Biochemist: The target is a Crp/Fnr family transcriptional regulator: MAAISNIDLVRRVPMFSVLTEAQAWTLSQSIVKKRFKRGECIVEQGGRSNALFIILAGRARVVSVDAKGREVILAVLHPGDYVGEMSLIDGEPHSASVSAEVQTDVLMLGRVAFLQSLPENTSMSFSIMRGLVHRLRRADSKIESLALMDVYGRVARALMEMSEEDNAERIIRSKLSRQDLAKMVGASREMVSRVMKDFEQQGLVIERDDGTTLVREHMASLL

The starting design is a 63-residue minibinder: MKEYLELLIRSLLSLARLVAKSDRSPETMRFFNEVFENIDIVAKRFGLLESQKLLEETIEEVS

Structure prediction before any mutation:
Amino acid sequence: MAAISNIDLVRRVPMFSVLTEAQAWTLSQSIVKKRFKRGECIVEQGGRSNALFIILAGRARVVSVDAKGREVILAVLHPGDYVGEMSLIDGEPHSASVSAEVQTDVLMLGRVAFLQSLPENTSMSFSIMRGLVHRLRRADSKIESLALMDVYGRVARALMEMSEEDNAERIIRSKLSRQDLAKMVGASREMVSRVMKDFEQQGLVIERDDGTTLVREHMASLL
Amino acid sequence: MKEYLELLIRSLLSLARLVAKSDRSPETMRFFNEVFENIDIVAKRFGLLESQKLLEETIEEVS
């Protein structure tokens, strides 16, 4: 009963689609399905995993906390994505936490079973590596700006990250120099000035005489 | 976000090293070269010096 259910779960995971029936059966003996509630931690930064965690349903976020306590959302994980592989492979602590954004069903594969299956199953290893390359390309594309055309996106992201909510508005209270913003986003001061002028003309940014800068919520849609 | 790229690159390179312990067939090496090309492009584009060094070390190890 449980073994049949576990084999069905294995077959639903894209990275395992290349397994033979015998390989899938063997792996199914080492998996556990677990459900995480919204907000629950799946993987904790600084910890080490004893399992690979594969998203079956729902959505999770990858978050890193820097030395100053700031949280950065590095990625959102969808069904078919996974985490924990680096700690299993090299023994290093997690550099980021993973938490459920919504109720998230996860398949857990133990460390021993994972590591034993890799040498005997090149096709599964390739599938895992393809998944990681896909995430690398998505992350690259997400932060990649066409040199001139996507400076808008980088500036918008910087403005949103610097702003805080105040009474249904997003406000940057510190004086924001074009030179500092240019350094932050990796573009020329001249280009940043042009982008900021365009945002102002579109009503997305309003610079006030008191030195604060209002950022319209519509800015988030450009991300 | 550069940290996330470095994380992904380290995971890919660690996995390649693990596979290479048992499979260095021509098909595997062609696949590795594809993966390494993707890593090289990203690492150079964003100036990820540690990732570039790790890539070079990994290429030497698996070749």

Where do they meet?

Structural biologist: Binder helices 1 and 2 lie against a helical stretch of the target that presents hydrophobic F126, M129, V133 and L136, followed by acidic D140. Helix 1 also reaches target L74, M86 and I89. All structures and outcomes here are computed predictions, untested by experiment.

Biochemist: The first step combines S14R and T28W. What happens?

Structural biologist: Binder S14, in helix 1, touches target I89, and T28, in helix 2, rests on target F126. The pair is disfavored by the calculation. No reliable pose emerges; perhaps one or both larger side chains crowd the interface. The start remains the current lead.

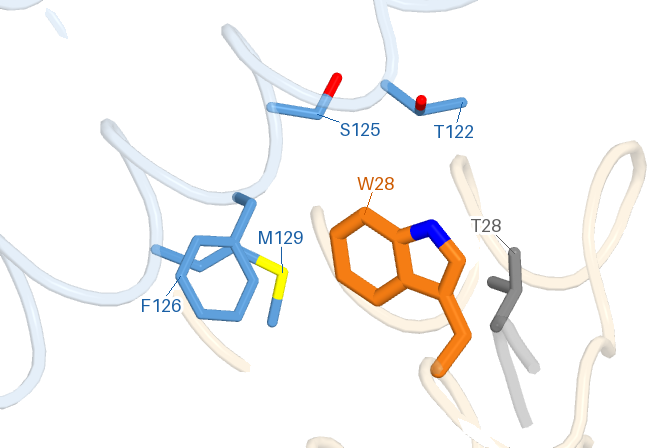
T28W near target T122, S125, F126 and M129, with the old side chain gray, the new one orange and target residues blue. The close-ups each come from a single predicted structure, whose polar contacts are dashed; only those that persist from model to model count as bonds in the text.

Biochemist: What about S11A with L15I?

Structural biologist: In helix 1, S11 grazes target E85, M86 and L132, while L15 lies against target I89, L118, I128 and M129. Together the mutations are predicted to boost binding, and this becomes the current lead. A11 settles against target M86, I15 keeps target I89 and M129, and binder V35 gains M129. Alanine may suit the helix and its nonpolar neighbor, but neither mutation can be credited alone.

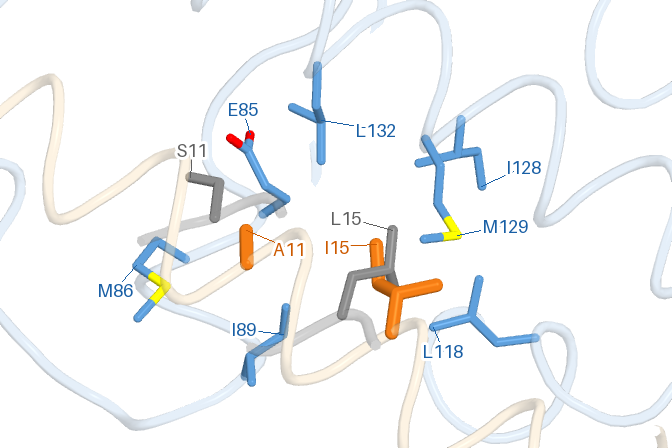
S11A and L15I among target M86, I89, M129 and L132.

Biochemist: And F32K with R45H?

Structural biologist: In helix 2, F32 contacts target M129, and R45 forms salt bridges with target D140 and E144. This variant is far less likely to bind, by the model. It has no dependable pose, plausibly because it both puts charge at a hydrophobic contact and removes a charge pairing.

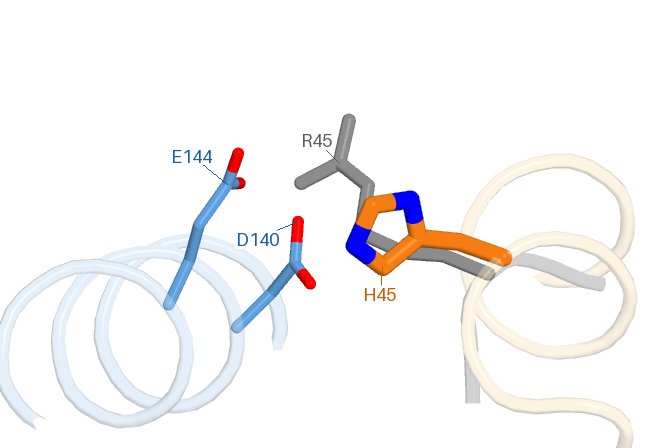
R45H beside target D140 and E144.

Biochemist: How do E3L and F31Y fare?

Structural biologist: E3, in helix 1, has no lasting target contact; F31, in helix 2, lies against target F126, M129 and R130. The pair is predicted to be very harmful. L3 skims target S64 and S95, while Y31 keeps F126 and M129 and hydrogen-bonds to the R130 backbone. These contacts don't explain the loss.

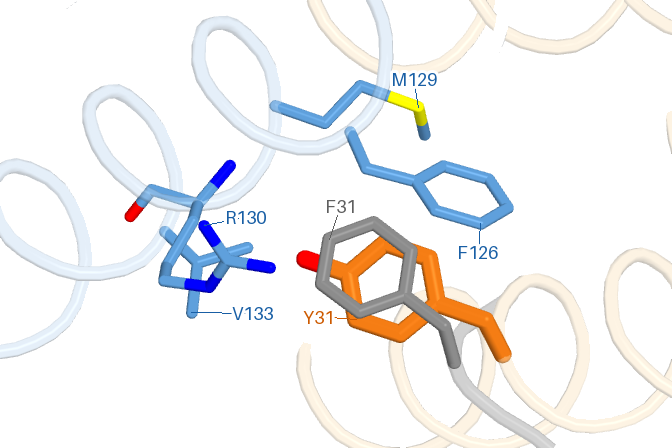
F31Y with target F126, M129, R130 and V133.

Biochemist: What about V19L with F31V?

Structural biologist: V19, in helix 1, only brushes target L118, T122 and S125; F31 sits as before. The combination is predicted to diminish binding. L19 and V31 both contact target F126, but position 31 gives up target M129 and R130, and binder S22 loses its hydrogen bond to the backbone of target P119.

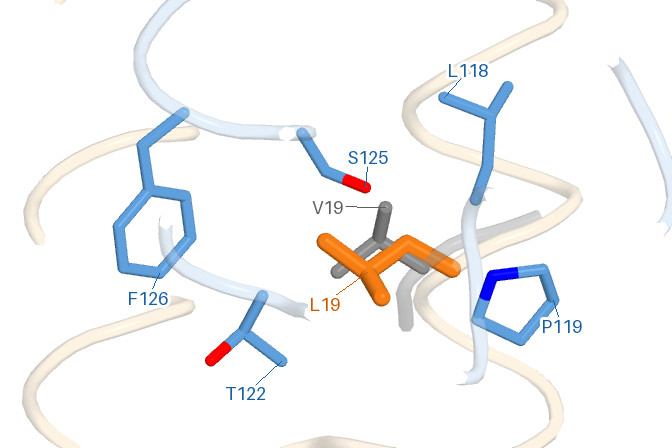
V19L near target L118, T122, S125 and F126.

Biochemist: And F31V by itself?

Structural biologist: Replacing the ring that meets target F126, M129 and R130 is predicted to be harmless, though the current lead stays. V31 retains only F126, while binder Y4 gains target M86 and binder R10 forms a salt bridge with target E92. The ring seems dispensable, which points to V19L as the previous step's problem.

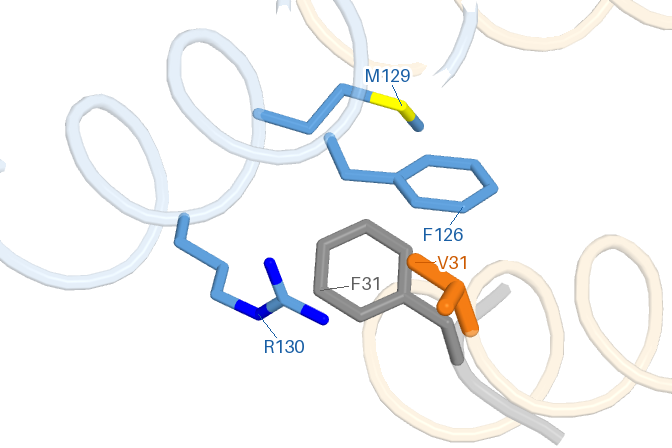
F31V with target F126, M129 and R130.

Biochemist: What does A11G do?

Structural biologist: Binder A11 rests on target M86. Removing its methyl group is strongly disfavored by the calculation. G11 hardly reaches target M86 and L132, and binder S22 again loses its hydrogen bond. Glycine probably costs both packing and helix stability, since its backbone is so flexible.

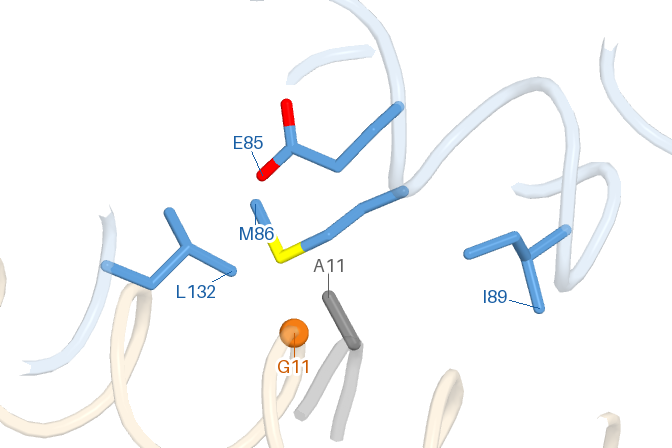
A11G near target E85, M86, I89 and L132.

Biochemist: How about I15F with A16V?

Structural biologist: In helix 1, I15 contacts target I89 and M129, and A16 just reaches M129. Enlarging both is predicted to be harmful. F15 adds target I128 and V16 stays marginal, but binder F32 and V35 lose M129, and the S22 bond goes. Extra bulk may push helix 2 off that methionine.

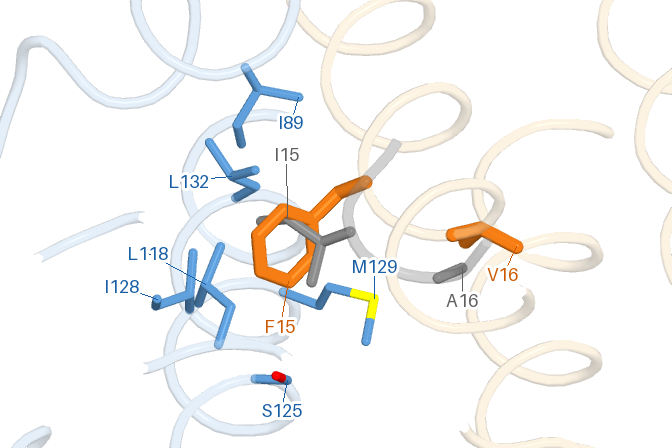
I15F and A16V among target I89, I128 and M129.

Biochemist: And Y4M?

Structural biologist: Y4, early in helix 1, bridges target L74 on a strand and A139 on a helix. The mutation is predicted to diminish binding sharply. M4 makes only glancing contact with these and target S95, suggesting that a thin, flexible chain cannot fill the space of the broad ring.

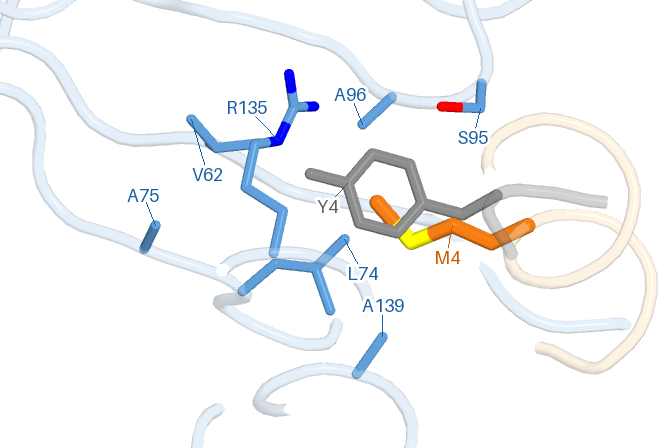
Y4M with target V62, L74, S95, R135 and A139.

Biochemist: What happens with R45P?

Structural biologist: Binder R45 pairs with target D140 and E144. With proline the design is less likely to bind, by the model. P45 holds no persistent target contact. The lost salt bridges are a likely cause, and proline may also distort the helix.

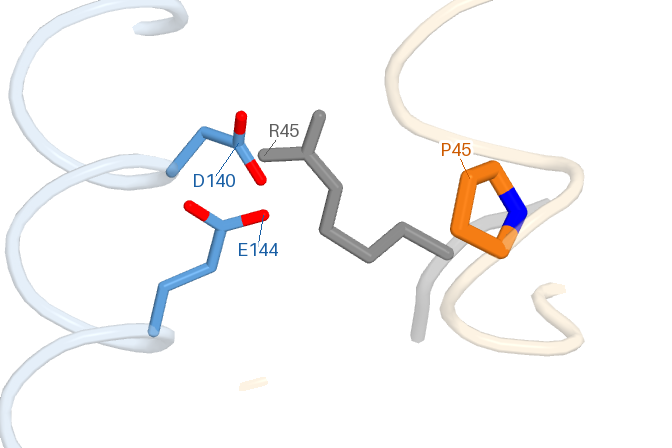
R45P beside target D140 and E144.

Biochemist: And R45V?

Structural biologist: This replaces the same partner of target D140 and E144, and is predicted to be very harmful. The binder cannot be placed with confidence. Lost charge pairing fits every replacement at this position, though why valine fares worse than proline is unclear.

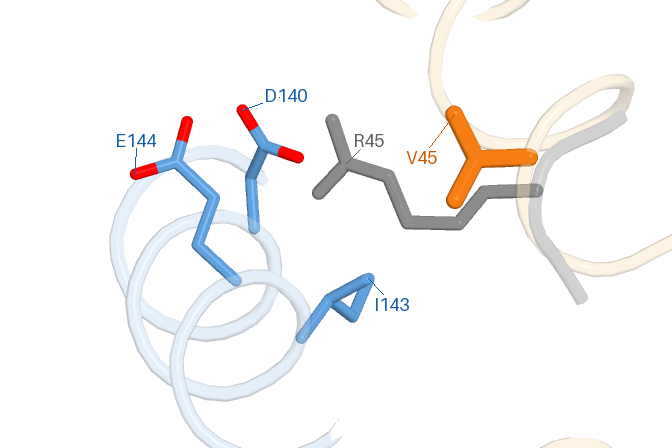
R45V near target D140, I143 and E144.

Biochemist: What if S22L accompanies F31V?

Structural biologist: S22, at the end of helix 1, hydrogen-bonds to the backbone of target P119; F31 meets target F126, M129 and R130. The calculation strongly disfavors the pair. V31 keeps F126, and L22 touches P119 without the bond, while binder D23 loses its hydrogen bond to target T122. Since F31V alone is tolerated, leucine probably unsettles this polar edge.

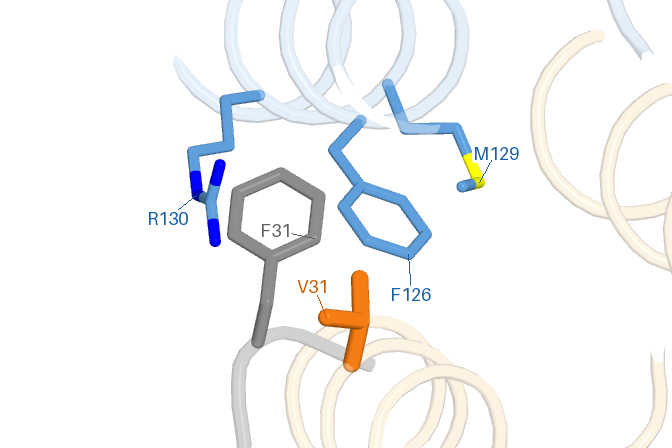
F31V against target F126, M129 and R130.

Biochemist: How do V19I and V35L compare with the current lead?

Structural biologist: Binder V19 brushes target L118, T122 and S125, and V35, in helix 2, sits on target M129 and V133. The change is predicted to diminish binding. I19 engages target S125 and F126, but L35 loses V133, and binder S22 and D23 lose their hydrogen bonds. As with V19L, added bulk may shift the fit, though neither mutation is isolated.

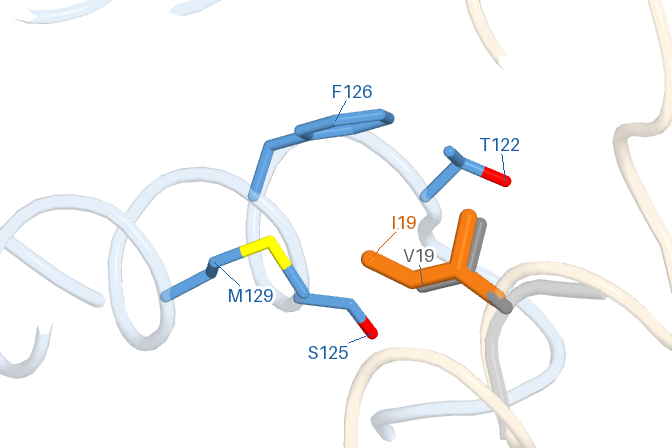
V19I near target T122, S125 and F126, with the old binder laid onto the new pose.

Biochemist: What about F46Q?

Structural biologist: F46, in helix 2, lies against target D140 and I143. Glutamine is predicted to be helpful and joins the current lead. Q46 hydrogen-bonds to target D140 and E144, and binder L5 and R45 gain packing against D140. An amide likely suits this acidic patch because it can donate hydrogen bonds that a phenyl ring cannot.

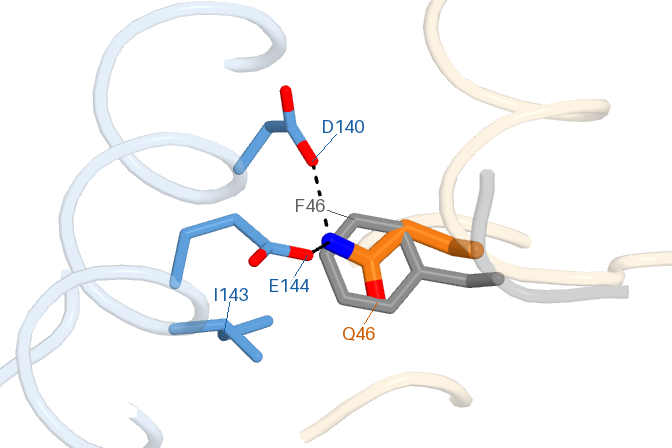
F46Q with target D140, I143 and E144.

Biochemist: And I15V with T28W?

Structural biologist: Binder I15 now contacts target L118 and M129, and T28 rests on target F126. This step is disfavored by the calculation. V15 keeps only M129, while W28 stays on F126. Valine may be too short, but T28W also appears in the disfavored first step, so either could be responsible.

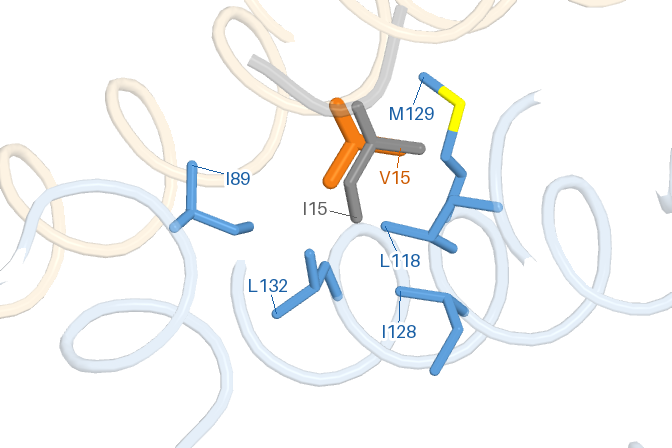
I15V among target I89, L118, I128 and M129.

Biochemist: What about L7D with L18I?

Structural biologist: In helix 1, L7 touches target M86 and S95, and L18 touches target L115, L118 and P119. The variant is more likely to bind, by the model, and becomes the current lead. D7 keeps M86 and hydrogen-bonds to both the backbone and side chain of S95; I18 keeps L118 and P119. A hydrogen-bond acceptor plausibly suits that target loop, although the two effects aren't separated.

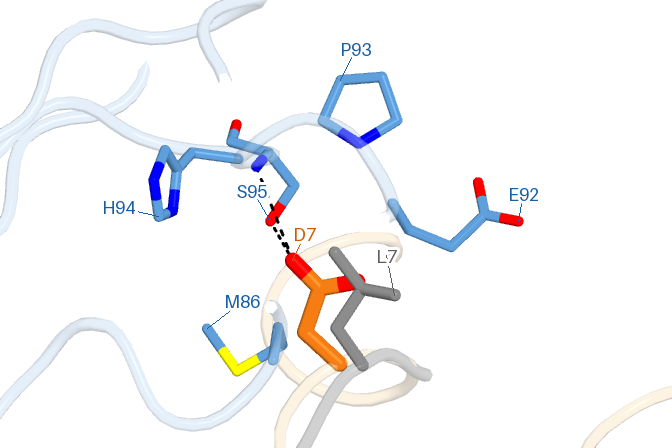
L7D beside target M86, H94 and S95.

Biochemist: How do D7S and A11S fare?

Structural biologist: Binder D7 has those bonds to target S95, while A11 now only grazes target E85, M86 and L132. The pair is predicted to be harmless, and the current lead stays. S7 keeps M86 and the bond to the S95 side chain, and S11 makes light contacts. A small polar residue may suffice at position 7, and alanine seems optional at 11.

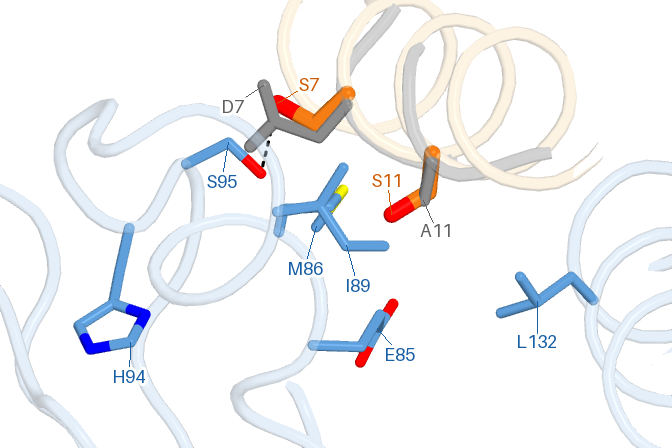
D7S and A11S near target E85, M86, S95 and L132.

Biochemist: And A11E with S22K?

Structural biologist: Binder A11 has the same light contacts, and S22 now merely brushes target P119. The calculation neither favors nor disfavors the pair, so it isn't carried forward. E11 hydrogen-bonds to target Y82 and lies against L132; K22 touches P119 and forms a salt bridge with target E120. The cost of stripping water from these charges may offset the new contacts.

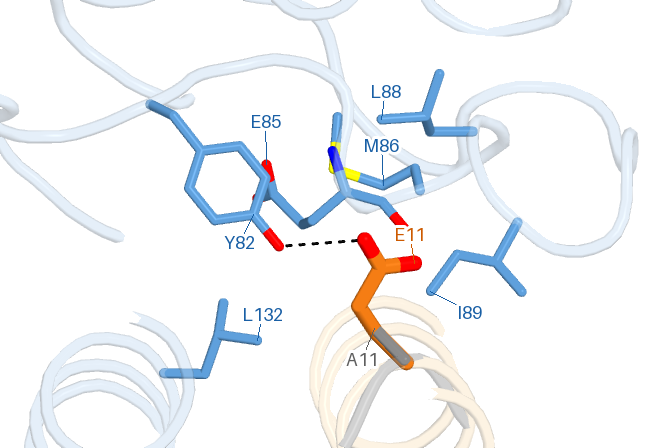
A11E with target Y82, E85, M86 and L132.

Biochemist: Which design ranks highest overall?

Structural biologist: The one carrying L7D, S11A, L15I, L18I and F46Q, which the calculation strongly favors over the start, with a confidently predicted interface: MKEYLEDLIRALLSIARIVAKSDRSPETMRFFNEVFENIDIVAKRQGLLESQKLLEETIEEVS

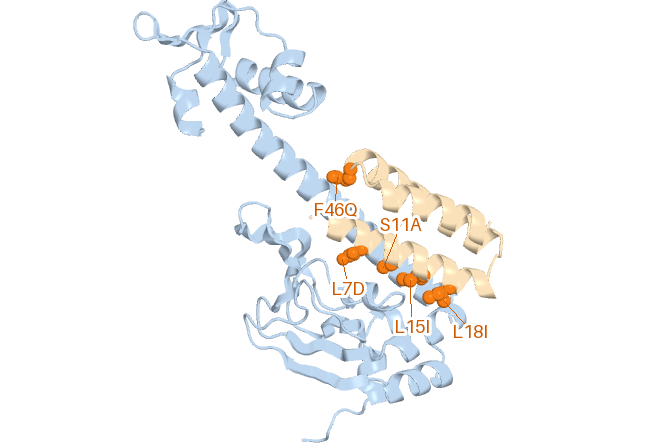
The whole final complex, with the target pale blue, the binder pale orange and side chains that differ from the start as orange spheres.

Biochemist: So what does this target want from a binder?

Structural biologist: The predictions favor a hydrophobic center with polar edges. Binder L5, L8, I9, L12, F32, V35 and V42 cover the target helix around M129, V133 and L136, though none is varied alone. Single mutations support a broad ring at binder position 4, against target L74 and A139, and arginine at 45 with a hydrogen-bond donor at 46, facing target D140 and E144. Valine can replace phenylalanine at 31.

Paired mutations suggest, less certainly, a small hydrogen-bonding residue at binder position 7 for target S95, and isoleucine at 15 and 18. Position 11 appears to accept alanine, serine or glutamate, but not glycine. The predictions also argue against removing the charge at 45 and, more tentatively, against leucine at 22 or extra bulk around 15, 16, 19, 28 and 35, where a contact gained can come with others lost nearby.